Shaping a minibinder against a Trm112 family protein

The target is a Trm112 family protein from a Nitrosopumilales archaeon, with this sequence: MRRSMLDILACPIDKYYPLELIEIDTAEDKIIKENVIKEGILFCSQCSRFYPIIEEIPVMLPDELRDKEKDIQFLQKWQEKIPSKIIKNGNPWHL

The starting design is a helical minibinder of 71 residues: QSLKEVIADQKRAFLEAAGDEEAADEMAETFSSLVDPAESRPLSEEDRELLTELIKENFAIAAKLLKEKNQ

Folding the sequences together gives this model.
Amino acid sequence: MRRSMLDILACPIDKYYPLELIEIDTAEDKIIKENVIKEGILFCSQCSRFYPIIEEIPVMLPDELRDKEKDIQFLQKWQEKIPSKIIKNGNPWHL
Amino acid sequence: QSLKEVIADQKRAFLEAAGDEEAADEMAETFSSLVDPAESRPLSEEDRELLTELIKENFAIAAKLLKEKNQ
């Protein structure tokens, strides 16, 4: 995901803008000569929902269509880099 | 093609693939909420392509999850 995407994305659940970006893993894109977010989180401060960025793709699904097991594994994998407000109190689930 | 038209096309394809009208409606509403700021102002072609890809990838992820649940 490019950082400029923050300018155009709202929370898919409550329309809150802007979302907060948590960068976990970044890499240089050889074509655009810029860093892109490979792994990270988009966070809505209004509803406390987190949206994982996986392999550069923000996964921004409604709660009923989310995979709880994969989301928990994502939080466990990156726990040391994720703020406690997300790890302990994030929606729809947390550690 | 407008982002709203992309969402409508993805909803139709999702319904054909997954057969779940409630899920298709929910996906379409979710991504309409996400793109509302982008539809109210000019977008670069690059930004429009990025949002189009994001919408398509998320509909594909959701369809895969529903197929796995129905097996």

The site spans two stretches of the target, mostly in loops. One carries nonpolar M5, I8, L9, A10 and P12 between positive R2 and K15. The other runs from I57 through P62, all nonpolar, toward E64, L65 and D67. The binder meets them mainly with helices 2 and 3. From here on, target residues are identified as such, and all others belong to the binder. Every structure and binding outcome described is a computational estimate, with no measurement behind it.

Problem: What does S33A do to the starting design?

Solution: Predicted binding is essentially unchanged. Serine on helix 2 rests against target K15, and alanine keeps that contact while also touching target P12. The hydroxyl seems dispensable, but the substitution is not kept.

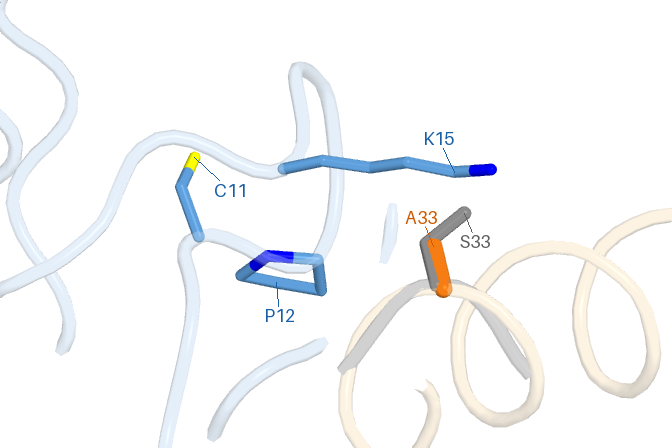
S33A is shown with the old side chain in gray, the new one in orange, and target C11, P12 and K15 in blue. Throughout, dashed lines are the polar contacts of just the one model drawn; some don't hold up in repeat predictions, and the text doesn't count them.

Problem: How does F31H/R41W compare with the starting design?

Solution: The calculation rates them about equally. Histidine only grazes target M60, where phenylalanine sits snugly, and tryptophan in the loop gives up arginine's hydrogen bond to the backbone of target D7. A new backbone hydrogen bond between L34 and target A10 may help compensate.

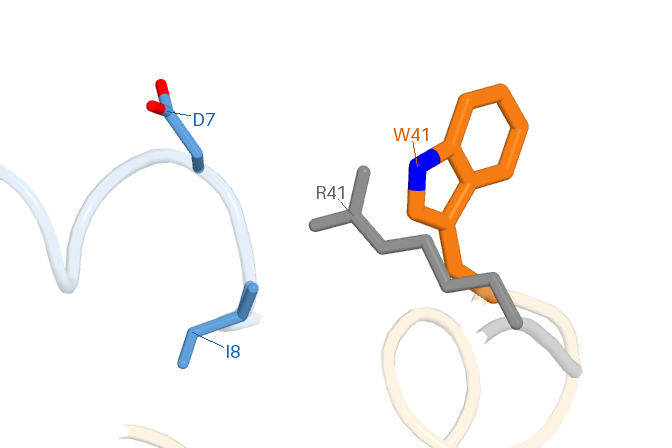
R41W appears beside target D7 and I8.

Problem: What follows from T30L, on helix 2?

Solution: The modelled interface holds level. Leucine lies against target P12 and P62, just as threonine does. Gains elsewhere, such as L43 meeting target I8, come with losses, including the salt bridge from D36 to target K15.

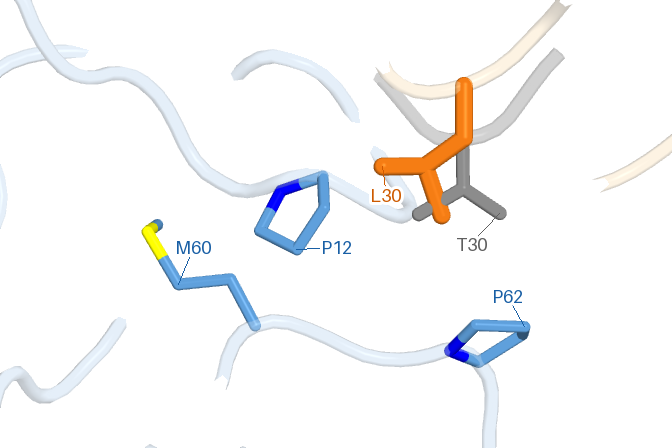
T30L is drawn with target P12, M60 and P62.

Problem: How does F31Y/L66P fare?

Solution: It is predicted to impair binding. Tyrosine trades packing against target M60 for a hydrogen bond to its backbone, while proline loses leucine's contact with target L65. Proline also lacks the amide hydrogen a helix uses, so it may disturb helix 3, though neither substitution is tested alone.

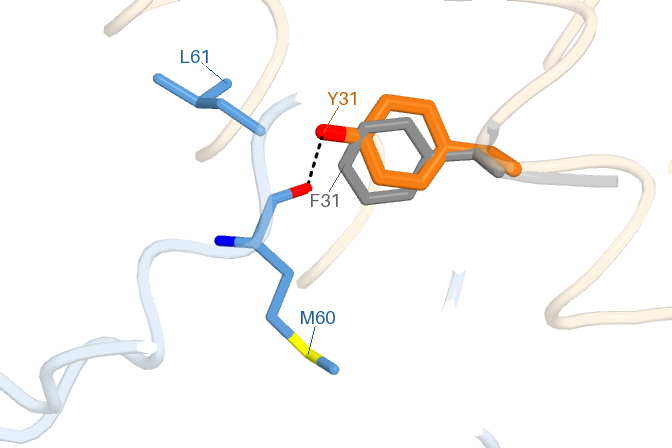
F31Y is shown near target M60 and L61.

Problem: What happens with M27E/I61A?

Solution: The modelled interface deteriorates sharply, and the binder cannot be placed reliably. In the starting design, M27 nestles among target L61, P62 and L65, and I61 covers target V59. Bringing a charge to one greasy patch while withdrawing bulk from another plausibly explains the loss.

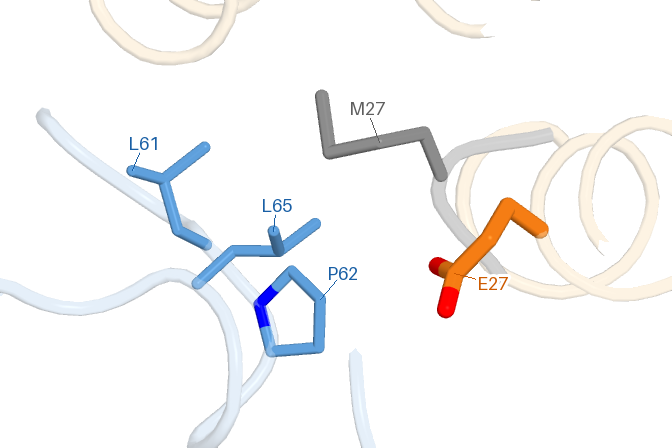
M27E is laid onto the earlier pose, beside target L61, P62 and L65.

Problem: What is the effect of L51I, on helix 3?

Solution: The calculation has no real preference. Isoleucine preserves leucine's contact with target I8 and adds target M5, so either nonpolar shape appears acceptable. The starting design remains the best design so far.

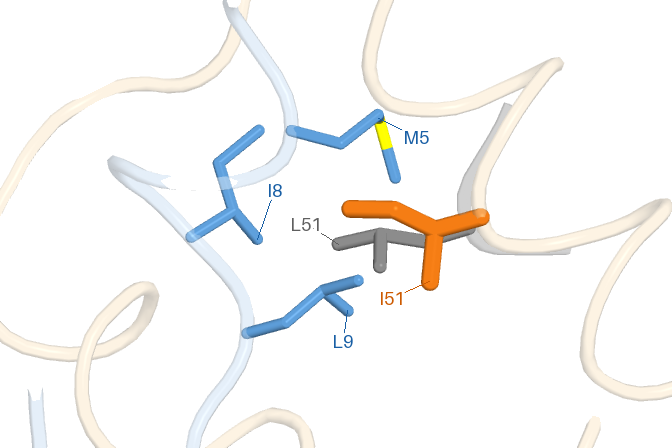
L51I appears with target M5, I8 and L9.

Problem: Where does L34I/N58Y lead?

Solution: It is strongly disfavored by the calculation, which finds no dependable bound arrangement. Originally, L34 touches target L9, P12 and M60, while N58 hydrogen-bonds to the backbone of target P58 and M60. A bulky tyrosine probably cannot reproduce the small amide's bonds, although the pair does not isolate that effect.

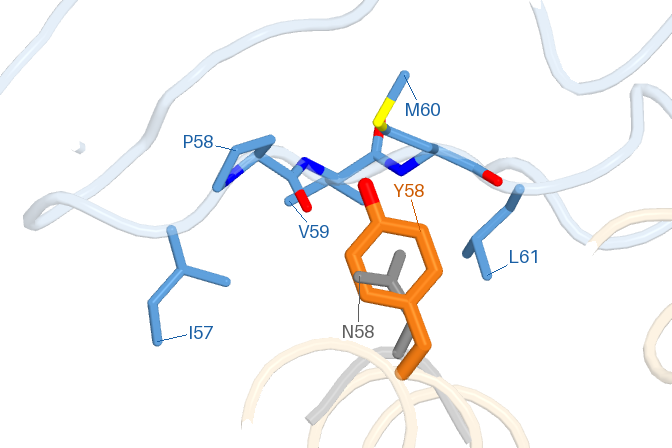
N58Y is overlaid on the earlier pose, along target I57 through L61.

Problem: And E46I/D47V/N58Q, all on helix 3?

Solution: Predicted binding falls steeply, leaving the binder's placement uncertain. Isoleucine cannot form the salt bridge that E46 makes with target R2, and valine replaces an aspartate lying against target I8. Glutamine retains an amide at position 58, but its extra carbon may misalign it with the target backbone.

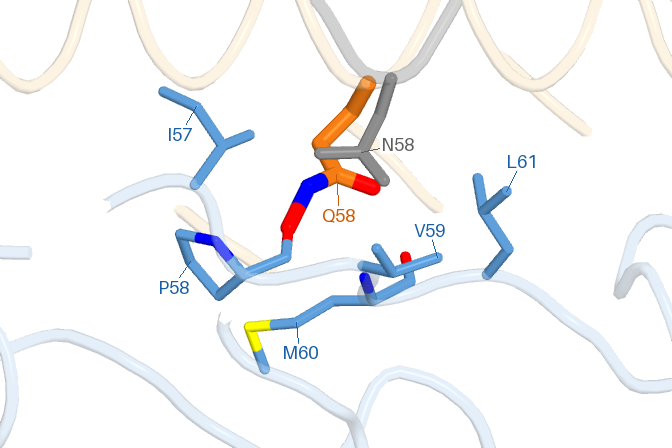
N58Q is shown with target I57 through L61.

Problem: What does the calculation make of M27N/E57M?

Solution: It disfavors this design. Methionine at position 57 still touches target I57, as glutamate does. The short, polar asparagine at position 27 keeps target L65 but loses target L61 and P62, which seems the likelier cost.

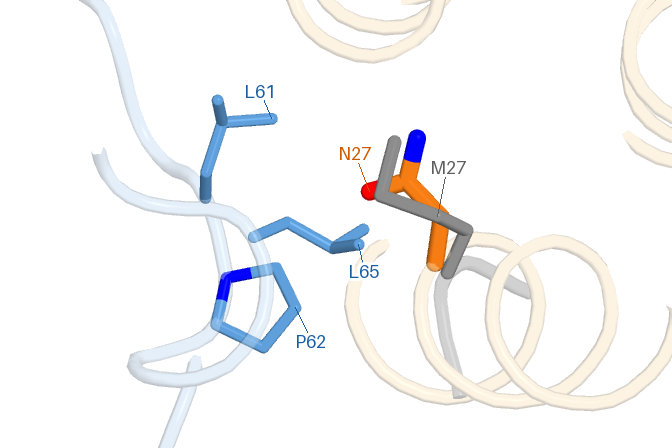
M27N appears near target L61, P62 and L65.

Problem: How does the interface respond to A23D/M27R?

Solution: In the model it deteriorates severely, with no trustworthy placement of the binder. Both original helix 2 residues lean on target L65. Their replacements are charged, and burying them against this nonpolar patch would presumably strip away water with little return.

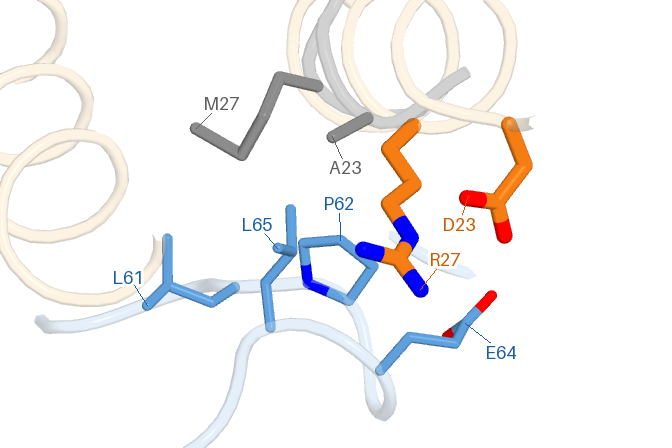
A23D/M27R is laid onto the earlier pose, with target L61, P62, E64 and L65.

Problem: What comes of L34A/N58G/L65M?

Solution: It is predicted to impair binding greatly, and no reliable complex emerges. Alanine shortens the side chain facing target L9, P12 and M60, glycine removes the amide that bonds to the target backbone, and methionine replaces a leucine beside target D67. The two truncations are plausible causes, but their shares are unknown.

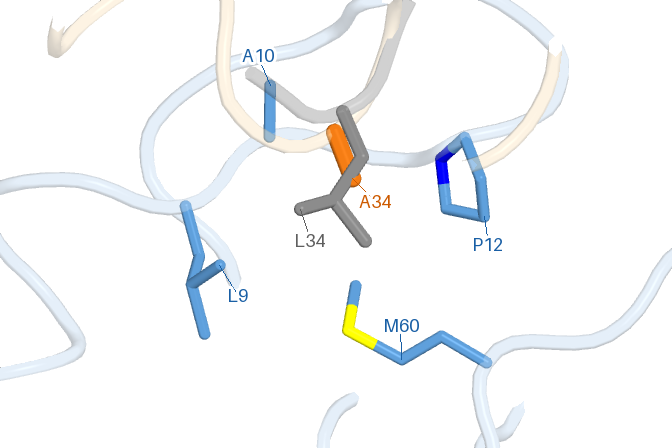
L34A is drawn with target L9, A10, P12 and M60.

Problem: What should we expect from L50N/L51K/L54F?

Solution: The modelled interface deteriorates, and the binder docks differently. The original helix 3 leucines together cover target M5, I8 and P58. Now N50 has no steady partner, K51 meets target L65, and F54 lies against target P12, L61 and P62. Putting polar residues into this nonpolar strip may drive the move.

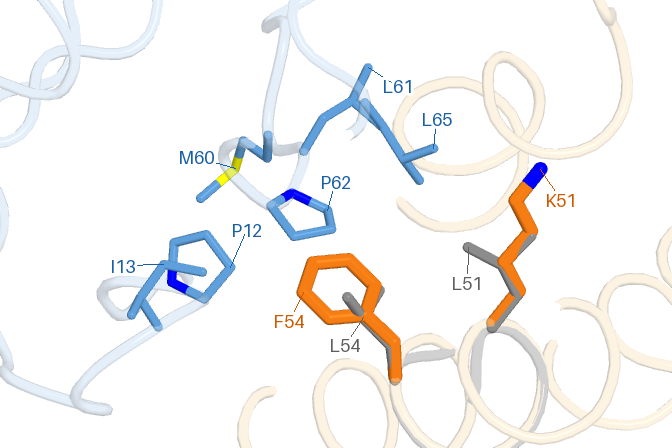
L51K/L54F is shown with the old binder laid onto the new pose, near target P12, I13, M60, L61, P62 and L65.

Problem: How does S33A/L54N turn out?

Solution: The calculation disfavors it heavily. Position 54 leaves target M5 and P58, instead bonding to the backbone of target M60 and touching target P62, while position 33 moves from target K15 to target I57. Since S33A alone is neutral, losing the nonpolar side chain at 54 is the probable cause.

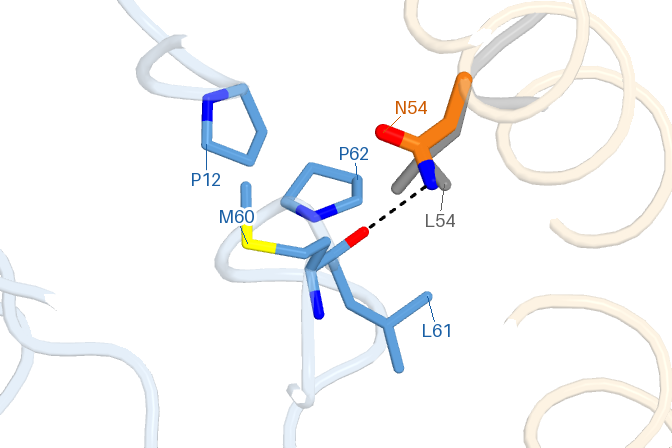
L54N is shown with the old binder laid onto the new pose, near target P12, M60, L61 and P62.

Problem: What does L54F do by itself?

Solution: It is predicted to improve binding, giving a new best design so far. Phenylalanine keeps leucine's contacts with target M5 and P58 and also reaches target L9 and M60. The larger ring apparently fills the space between the two target stretches better, even as S33 and D36 lose their contacts with target K15.

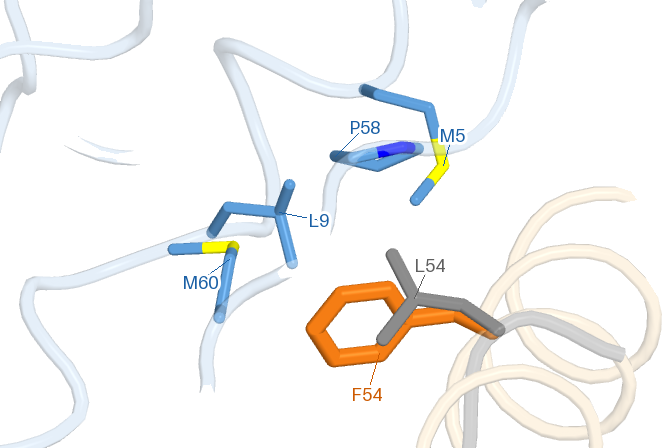
L54F appears among target M5, L9, P58 and M60.

Problem: With F54 carried forward, what does A23V do?

Solution: Predicted binding drops sharply. Valine presses on target L65, which alanine only brushes in the best design so far. Meanwhile M27 loses target P62, A62 loses target L61, and L66 loses target L65. The branched side chain may prop the surfaces apart, and it is not kept.

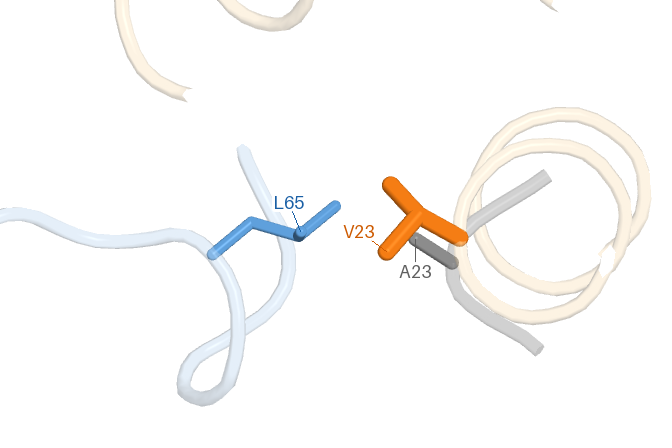
A23V is drawn beside target L65.

Problem: How does E26L/L34I/L50E fare on the F54 design?

Solution: The modelled interface improves, and all three substitutions join the best design so far. L26 rests on target P62 and E64, removing a negative charge from beside that glutamate. I34 touches target L9 as well as P12. E50 keeps leucine's contact with target M5 and engages target R2 through a salt bridge and a hydrogen bond to its backbone. D47 also takes over from E46 in pairing with target R2. Better charge matching is a reasonable explanation, though no single substitution can claim it.

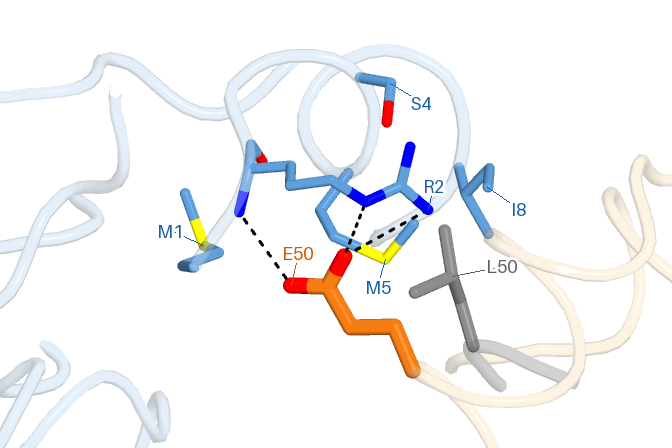
L50E is shown with target M1, R2, S4, M5 and I8.

Problem: What happens when P37V/K69R is added?

Solution: The pair is favored by the calculation and is kept. Valine on helix 2 reaches target A10, where proline in the preceding design has no steady contact. Lysine at the end of helix 3 scarcely meets target E64, whereas arginine hydrogen-bonds to the backbone of target E64 and R66, a role suited to its several donors. Either or both may account for the gain.

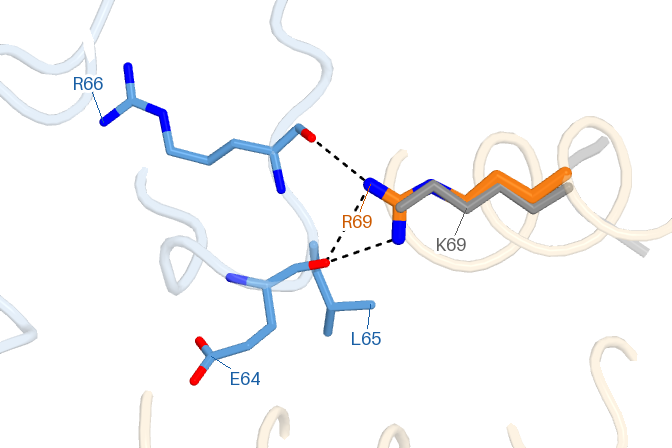
K69R appears beside target E64, L65 and R66.

The best design overall carries E26L/L34I/P37V/L50E/L54F/K69R. Its interface is confidently modelled, and it is predicted to bind far better than the start: QSLKEVIADQKRAFLEAAGDEEAADLMAETFSSIVDVAESRPLSEEDREELTEFIKENFAIAAKLLKERNQ

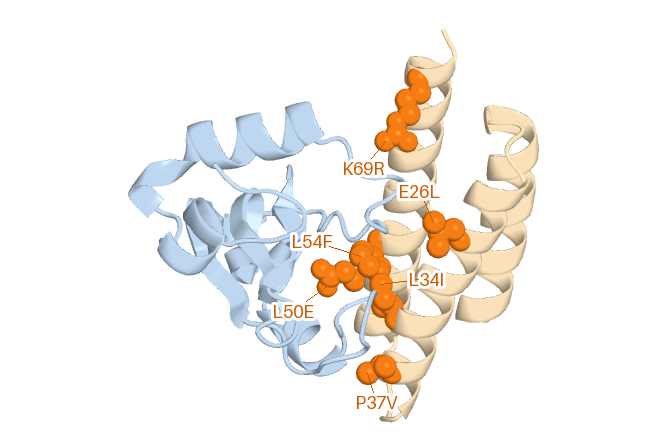
The final complex has the target in pale blue and the binder in pale orange, with side chains that differ from the start as orange spheres.

What, then, does this target want? The predictions favor a nonpolar core, with M27 against target L61, P62 and L65, phenylalanine at 54 against target L9, P58 and M60, and leucine or isoleucine at 34 and 51. They favor a small alanine at 23 and asparagine at 58 for bonding to the target backbone, although N58 is only ever replaced alongside other residues. Around that core, the favored combinations put an acid at 50 near target R2, an uncharged leucine at 26 near target E64, valine at 37 on target A10, and arginine at 69 against the target backbone.

The calculation disfavors designs with polar or charged residues at 27, extra bulk at 23, a polar residue at 54, a replacement at 58, or proline at 66 within helix 3.